# Design review: a minibinder against acetolactate synthase

The target is acetolactate synthase from Xanthomonadales, possibly a single domain of it.

Target sequence: MRRMSCSLVLALDRAEGALLRVLGTIERRGWDVLAVNAASDAQAYTVNLTLGGSRDPEILCRQLQRLVDVQEVRLVGEG

Starting binder: GPIKLSKKDKFEFEFTPELIRELEREGDKELKEKIKEYKKADREYKRNPSAIANYTKAFEKLLDNIMKWGDKEVKKLQ

Backbone model:
């Protein structure tokens, strides 16, 4: 079975544990975290993730959007 | 290096072995403890793939603590 990768960009609330909670959800939904780039500024934590999995990434985005810590989430490269 | 502070209000990183080496030098006590836990979990996982759950938890906690540390560092510049 072939694994696929996708990339997400998330904006998270500047709260202790926000990244931990988001990463935990991603893994519980069956995705492996392959790469992380992150930034913090006055408005938010911005996190770029490369994920591996075989499920529909649009479903993951909808699941992540429901989290209290998540301001926005989008797939990269849907052009 | 792998950590960037720009205009005193931003902190960013890419998770790499070079980042870990820098944080071992620059990090506070709590961050250094999370790195130690991560490195132990990484070694155990390499010997025994069934330890992936512990590795994953240690990785996630380390990432969260890096963000916490970065925020403290940015505040010192303000």
């Amino acid at each position: 079975m072939r694994r696929m990768s996708c990339s997400l960009v998330l904006a998270l609330d500047r709260a202790e544990g926000a990244l931990l909670r988001v990463l935990g959800t991603i893994e519980r939904r069956g995705w492996d975290v392959l790469a992380v780039n992150a930034a913090s500024d006055a408005q938010a934590y911005t996190v770029n993730l490369t994920l591996g999995g075989s499920r529909d990434p649009e479903i993951l985005c909808r699941q992540l959007q429901r989290l209290v810590d998540v301001q926005e989430v989008r797939l990269v490269g849907e052009g | 290096g792998p950590i960037k502070l720009s205009k005193k209000d931003k902190f960013e990183f890419e998770f790499t072995p070079e980042l870990i080496r820098e944080l071992e030098r620059e990090g506070d006590k709590e961050l250094k403890e999370k790195i130690k836990e991560y490195k132990k979990a990484d070694r155990e996982y390499k010997r025994n793939p069934s330890a992936i759950a512990n590795y994953t938890k240690a990785f996630e906690k380390l990432l969260d603590n890096i963000m916490k540390w970065g925020d403290k560092e940015v505040k010192k510049l303000q």

All complexes and binding outcomes described here are computed predictions, not measurements.

## Round 1: Leu63Lys

The starting design is the first incumbent. Its Leu63, on helix 3, rests against target Leu23 and Val36. With Leu63Lys, affinity is predicted to fall sharply. The variant has no reliable modeled pose, plausibly because a charged amine is costly to bury between two hydrophobic side chains. Leucine stays.

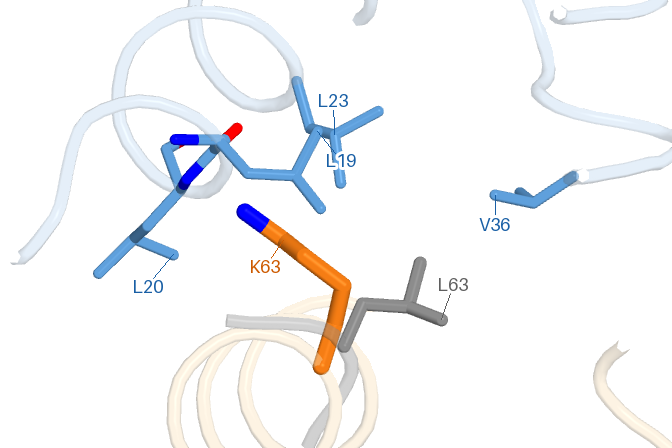
Leu63Lys overlaid on the incumbent's pose, with the old side chain gray, the new one orange, and target Leu19, Leu20, Leu23 and Val36 blue. Only one of the repeated predictions is pictured each time, with dashes for its possible hydrogen bonds; the text counts only contacts that most of the models share.

## Round 2: Met67Asn

One helical turn along, binder Met67 lies against target Ala38, Ser40 and Tyr45. Predicted binding under Met67Asn is impaired. No dependable complex emerges, but asparagine is probably too short and polar to fill the space methionine occupies. The incumbent stands.

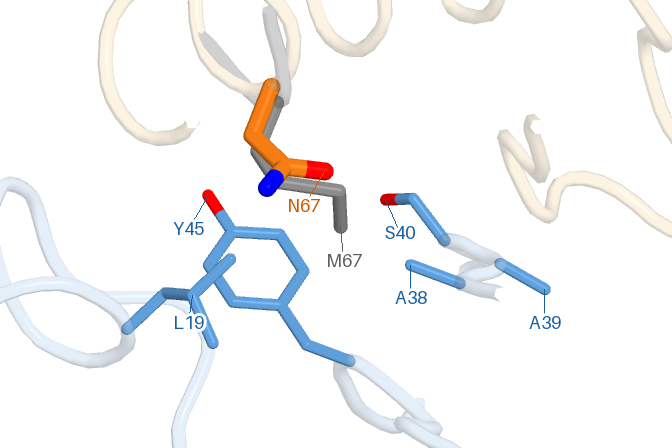
Met67Asn placed on the incumbent's pose, with target Leu19, Ala38, Ser40 and Tyr45.

## Round 3: Glu12Leu

Glu12, on binder strand 2, contacts target Ala39. On this prediction, Glu12Leu would make binding much weaker, and it is dropped. The variant's placement is uncertain, and the original contact does not explain why leucine does so poorly beside an alanine.

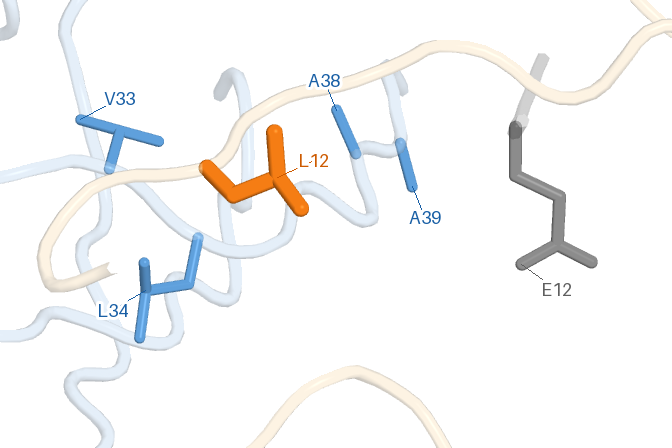
Glu12Leu superimposed on the incumbent's pose, with target Val33, Leu34, Ala38 and Ala39.

## Round 4: Phe15Ser

Binder Phe15, on strand 2, shares a backbone hydrogen bond with target Val36. In the Phe15Ser variant, the modeled interaction is greatly weakened, and no pose can be trusted. Serine has the same backbone groups, so the ring probably matters for packing or for holding the strand in place. Phe15 is retained.

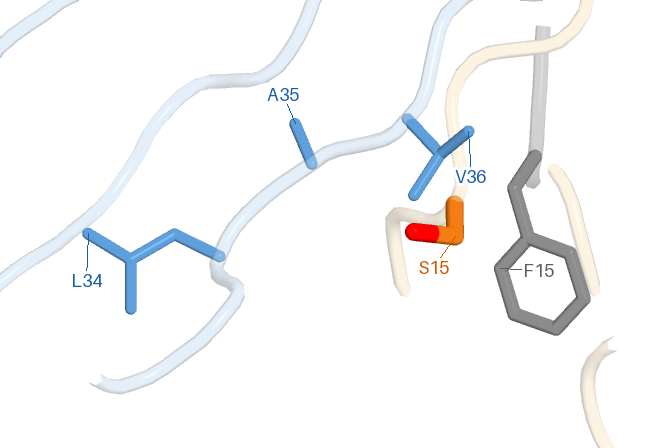
Phe15Ser with target Leu34, Ala35 and Val36.

## Round 5: Lys10Asn and Glu14Val

On binder strand 2, Lys10 leans on target Asp41 and Glu14 on target Asn37. The predicted effect of Lys10Asn with Glu14Val is strongly detrimental, and neither is kept. The complex is poorly defined. Losing a positive charge near Asp41 may contribute, but the two substitutions cannot be judged separately.

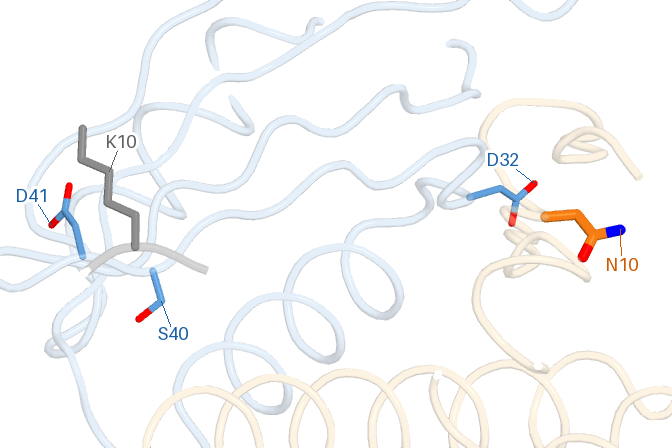
Lys10Asn overlaid on the incumbent's pose, with target Asp32, Ser40 and Asp41.

## Round 6: Met67Thr and Asp71Glu

Binder Met67 covers target Ala38, Ser40 and Tyr45, while binder Asp71 forms a salt bridge with target Arg14 and hydrogen bonds to the same serine and tyrosine. Modeled together, Met67Thr and Asp71Glu appear to impair binding severely, leaving no credible pose. A shorter side chain at 67 is a plausible cause, given round 2, though the pair does not isolate it. The incumbent is unchanged.

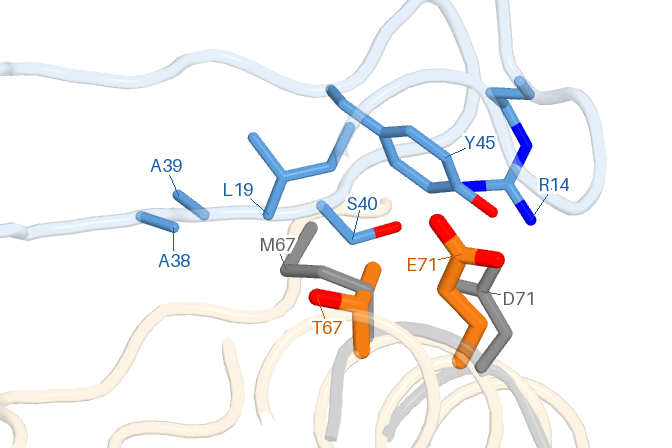
Met67Thr and Asp71Glu placed on the incumbent's pose, with target Arg14, Ala38, Ser40 and Tyr45.

## Round 7: Asp71Val

Here binder Asp71, the helix 3 partner of target Arg14, Ser40 and Tyr45, changes alone. With Asp71Val, affinity is expected to stay about level. Valine only grazes Tyr45, and binder Met67 loses its contact with Ser40. The aspartate's polar bonds may be worth little more than the bonds to water they replace. With no clear gain, the incumbent stays.

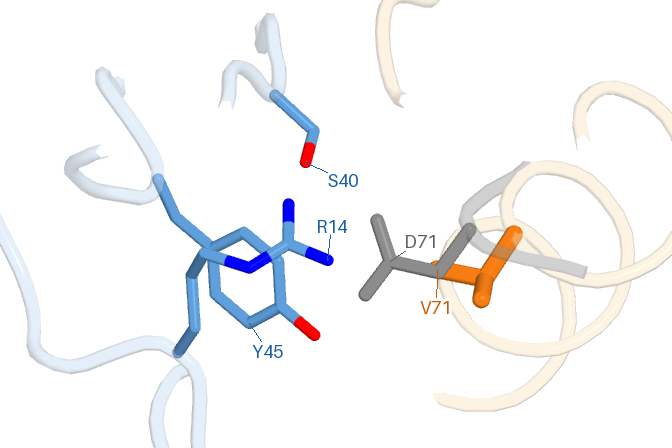
Asp71Val with target Arg14, Ser40 and Tyr45.

## Round 8: Ile52Lys

Ile52, on binder helix 3, has no consistent contact with the target. Predicted binding under Ile52Lys is greatly improved. The lysine forms a salt bridge with target Asp32, its length and charge apparently adding an anchor that isoleucine cannot supply. This variant becomes the incumbent.

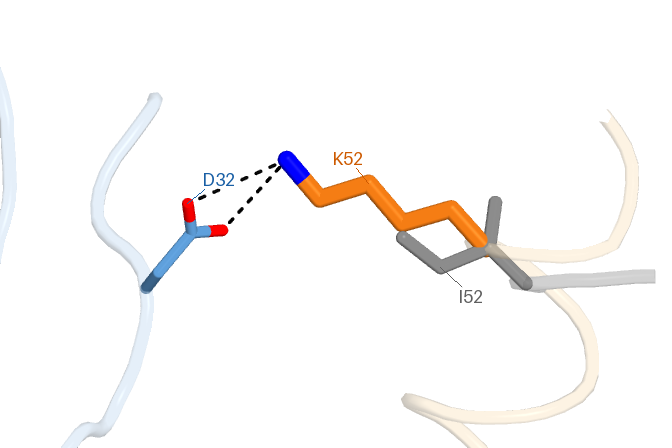
Ile52Lys with target Asp32.

## Round 9: Lys10Ala and Leu63Gln

Binder Lys10 meets target Asp41, and binder Leu63 sits on target Leu23 and Val36. On this prediction, Lys10Ala with Leu63Gln would make binding far weaker, so both are discarded. The binder cannot be placed reliably. A polar group at 63 may repeat the problem of round 1, but the lost lysine could also matter.

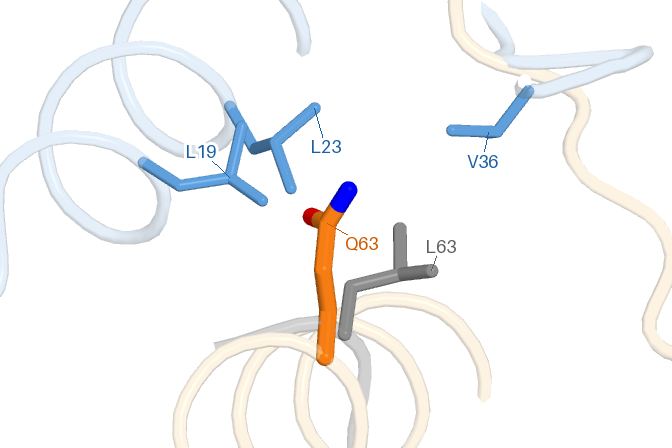
Leu63Gln superimposed on the incumbent's pose, with target Leu19, Leu23 and Val36.

## Round 10: Phe11Thr

Binder Phe11, on strand 2, lies against target Ser40, and their backbones share a hydrogen bond. In the Phe11Thr variant, the computed interaction is much weakened and its geometry uncertain. Threonine generally suits strands, so the missing bulk of the ring is the likelier cause. Phe11 stays.

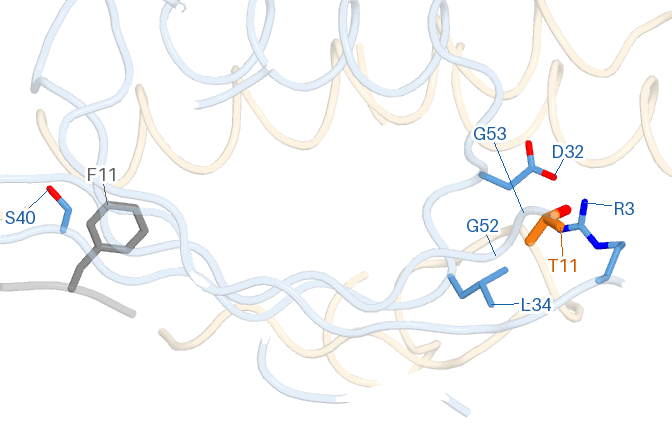
Phe11Thr overlaid on the incumbent's pose, with target Arg3, Asp32, Leu34 and Ser40.

## Round 11: Phe13Ala

Binder Phe13 pairs its backbone with that of target Ala38 and also presses against that residue. The predicted effect of Phe13Ala is highly detrimental, and it is rejected. No convincing pose remains. Cutting the side chain to a methyl group probably removes packing that supports the paired strands.

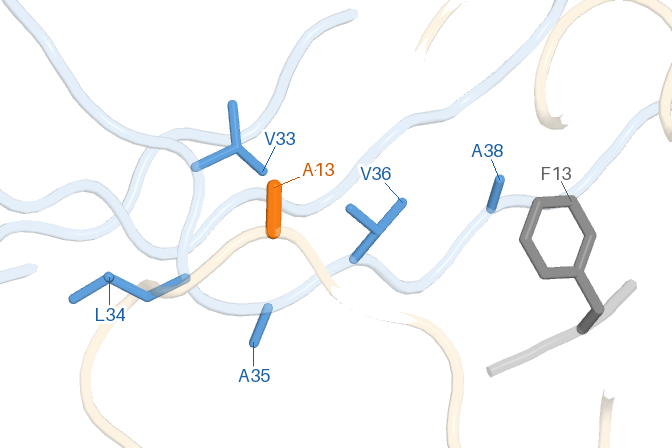
Phe13Ala placed on the incumbent's pose, with target Val33, Leu34, Val36 and Ala38.

## Round 12: Phe59Leu

Phe59, on binder helix 3, rests on target Val33. As modeled, Phe59Leu appears to enhance binding. Leucine makes only glancing contact with Val33, while binder Asp64 gains a hydrogen bond to the backbone of target Leu20. The smaller side chain may let the helix settle more comfortably. Leu59 joins Lys52 in the incumbent.

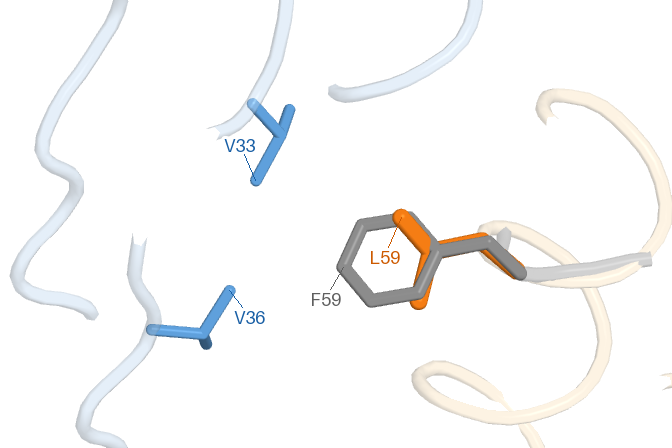
Phe59Leu with target Val33 and Val36.

## Round 13: Asp9Asn and Glu14Tyr

Binder Asp9 brushes target Ser40, Asp41 and Ala42, and binder Glu14 contacts target Asn37. With Asp9Asn and Glu14Tyr, predicted affinity hardly moves. Both new residues keep those contacts, although binder Phe11 loses its packing against Ser40. These positions seem to allow some variation, unless opposing effects cancel. Neither substitution is carried forward.

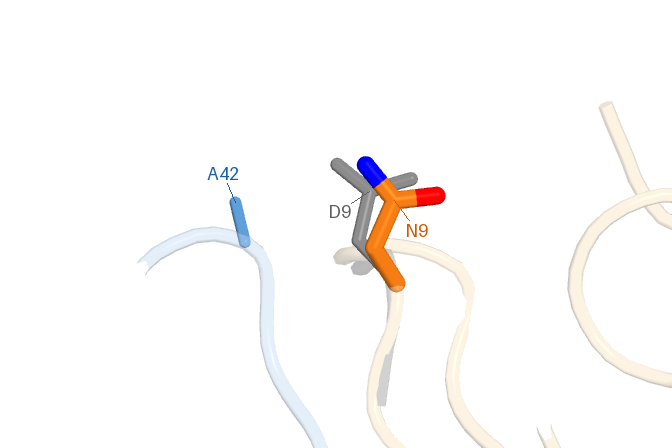
Asp9Asn with target Ala42.

## Round 14: Asp9Leu and Phe11Asp

Binder Asp9 skims target Ser40 through Ala42, while binder Phe11 has its backbone bond and packing with Ser40. Predicted binding under Asp9Leu with Phe11Asp is severely impaired, and no trustworthy complex results. Losing the ring at 11 would fit round 10, although Leu9 may share responsibility. The incumbent holds.

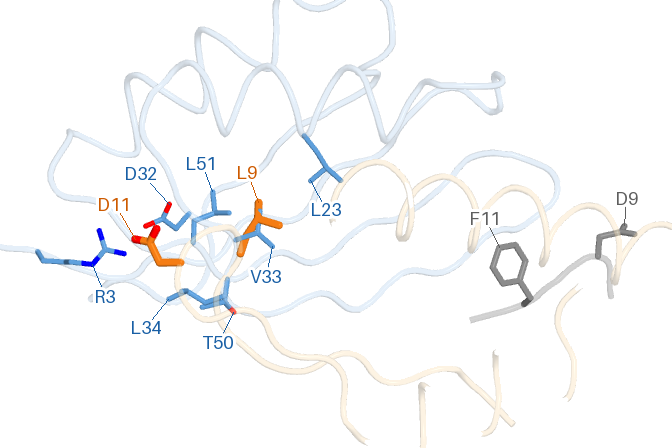
Asp9Leu and Phe11Asp overlaid on the incumbent's pose, with target Arg3, Leu23, Asp32, Val33 and Leu34.

## Round 15: Phe13Leu

Binder Phe13, the strand partner of target Ala38, now becomes leucine. On this prediction, Phe13Leu would make binding much weaker. Leucine keeps both the backbone bond and the packing, and binder Met67 gains contact with target Leu19. However, binder Glu12 loses target Ala39, and binder Asp64 loses its hydrogen bond to target Leu20. These shifts hardly account for so large a drop, but with round 11 they suggest that the ring's size and shape matter. Phe13 remains.

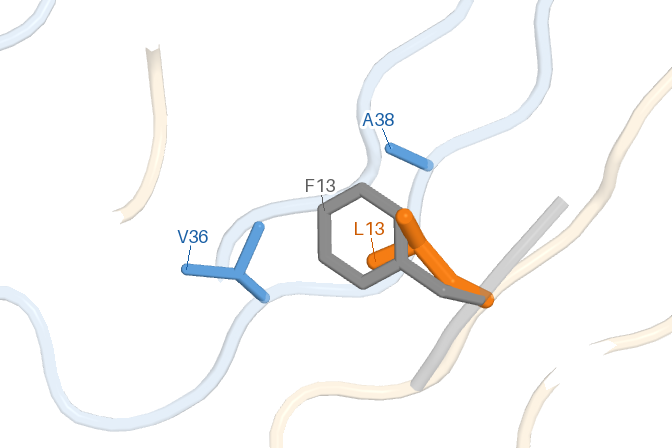
Phe13Leu with target Val36 and Ala38.

## Round 16: Thr56Ile

Thr56, on binder helix 3, sits against target Glu27. In the Thr56Ile variant, the modeled interaction is weakened. Isoleucine still meets Glu27, but the hydrogen bond from binder Asp64 to target Leu20 disappears. A larger, nonpolar group may suit the acidic neighbor poorly or nudge the helix. Threonine is kept.

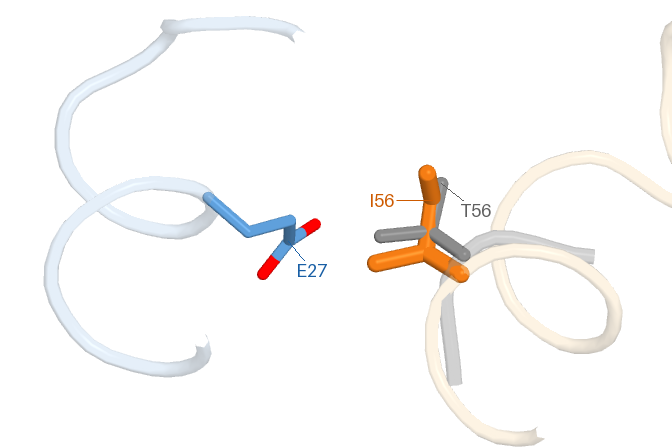
Thr56Ile with target Glu27.

## Round 17: Lys52Tyr

Binder Lys52 holds the salt bridge to target Asp32. The predicted effect of Lys52Tyr is detrimental. Tyrosine offers Asp32 a hydrogen bond instead, while binder Met67 gains contact with target Ser40 and binder Asp71 loses packing against target Tyr45. A neutral donor seems a poorer partner for this carboxylate than a positive charge. Lys52 stays.

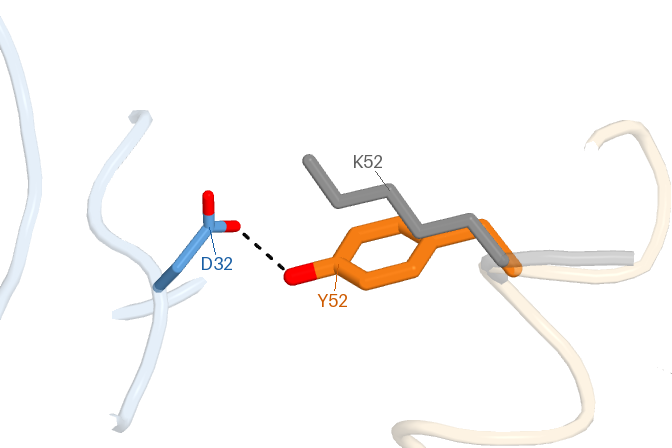
Lys52Tyr with target Asp32.

## Round 18: Lys61Met

In the incumbent, Lys61 on helix 3 only just reaches target Leu20. As modeled, Lys61Met appears to leave binding essentially unaffected. Methionine lies more fully against Leu20, but that extra hydrophobic contact seems too modest to matter. The substitution is not adopted.

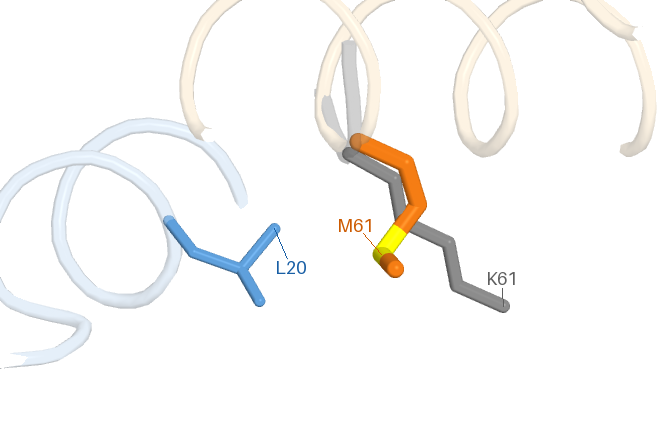
Lys61Met with target Leu20.

## Round 19: Lys61Tyr and Asp71Glu

Binder Lys61 grazes target Leu20. Binder Asp71 forms a salt bridge with target Arg14, hydrogen bonds to target Ser40 and Tyr45, and rests against that tyrosine. With Lys61Tyr and Asp71Glu, affinity is predicted to increase, and both enter the incumbent.

Tyr61 lies against Leu20, and Glu71 keeps the Arg14 and Tyr45 interactions while giving up Ser40. The backbones of binder Asp9 and Phe11 gain hydrogen bonds to target Arg14 and Ser40, respectively, and Phe11 now touches Tyr45. Binder Asp64 loses its hydrogen bond to Leu20. The new ring may cover Leu20 better, and the longer acid may give strand 2 room to approach, but neither substitution can be credited alone.

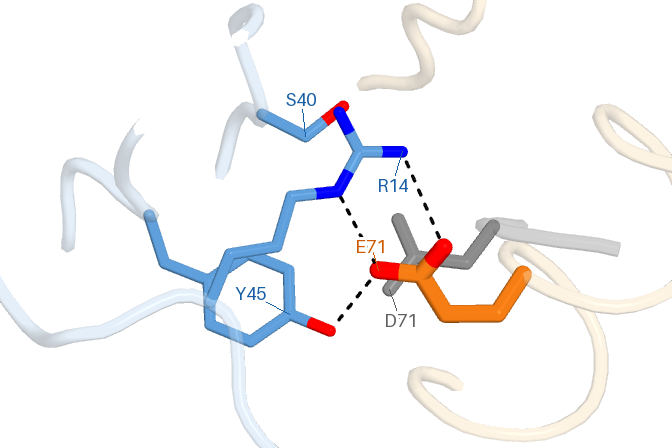
Asp71Glu with target Arg14, Ser40 and Tyr45.

## The best design and what the predictions favor

The top-ranked design carries Ile52Lys, Phe59Leu, Lys61Tyr and Asp71Glu. Its predicted binding is far better than that of the starting design, and its interface is modeled with confidence.

Final binder: GPIKLSKKDKFEFEFTPELIRELEREGDKELKEKIKEYKKADREYKRNPSAKANYTKALEYLLDNIMKWGEKEVKKLQ

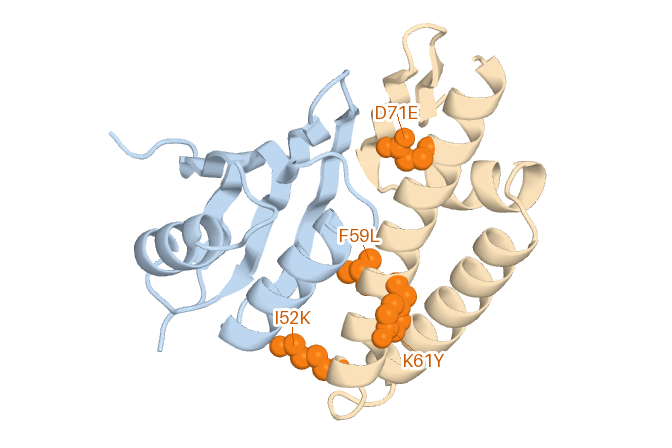
The whole final complex, with the target pale blue, the binder pale orange, and side chains that differ from the start as orange spheres.

The predictions favor a binder strand that pairs with the backbone of target Val36, Ala38 and Ser40, with phenylalanine at binder positions 15, 13 and 11. Every variant lacking one of these rings ranks far lower, even with leucine at 13. Glu12 is also preferred to leucine. Lys10 is prudent to keep, though it changes only alongside other residues, while asparagine at 9 and tyrosine at 14 are tolerated together.

On binder helix 3, they favor hydrophobic side chains at the center: Leu63 against target Leu23 and Val36, and the long Met67 against target Leu19, Ala38 and Tyr45. Leucine is preferred to phenylalanine at 59, and threonine to isoleucine at 56. The clearest single gain comes from a positive charge at 52, facing target Asp32. Binder Tyr61 and Glu71 are favored as a pair, covering target Leu20 and engaging target Arg14 and Tyr45, although the valine variant suggests that an acid at 71 is dispensable.

The changes to avoid, on these predictions, are shrinking the strand's aromatic residues, putting polar or charged side chains at 63, using short polar ones at 67, and removing the charge at 52.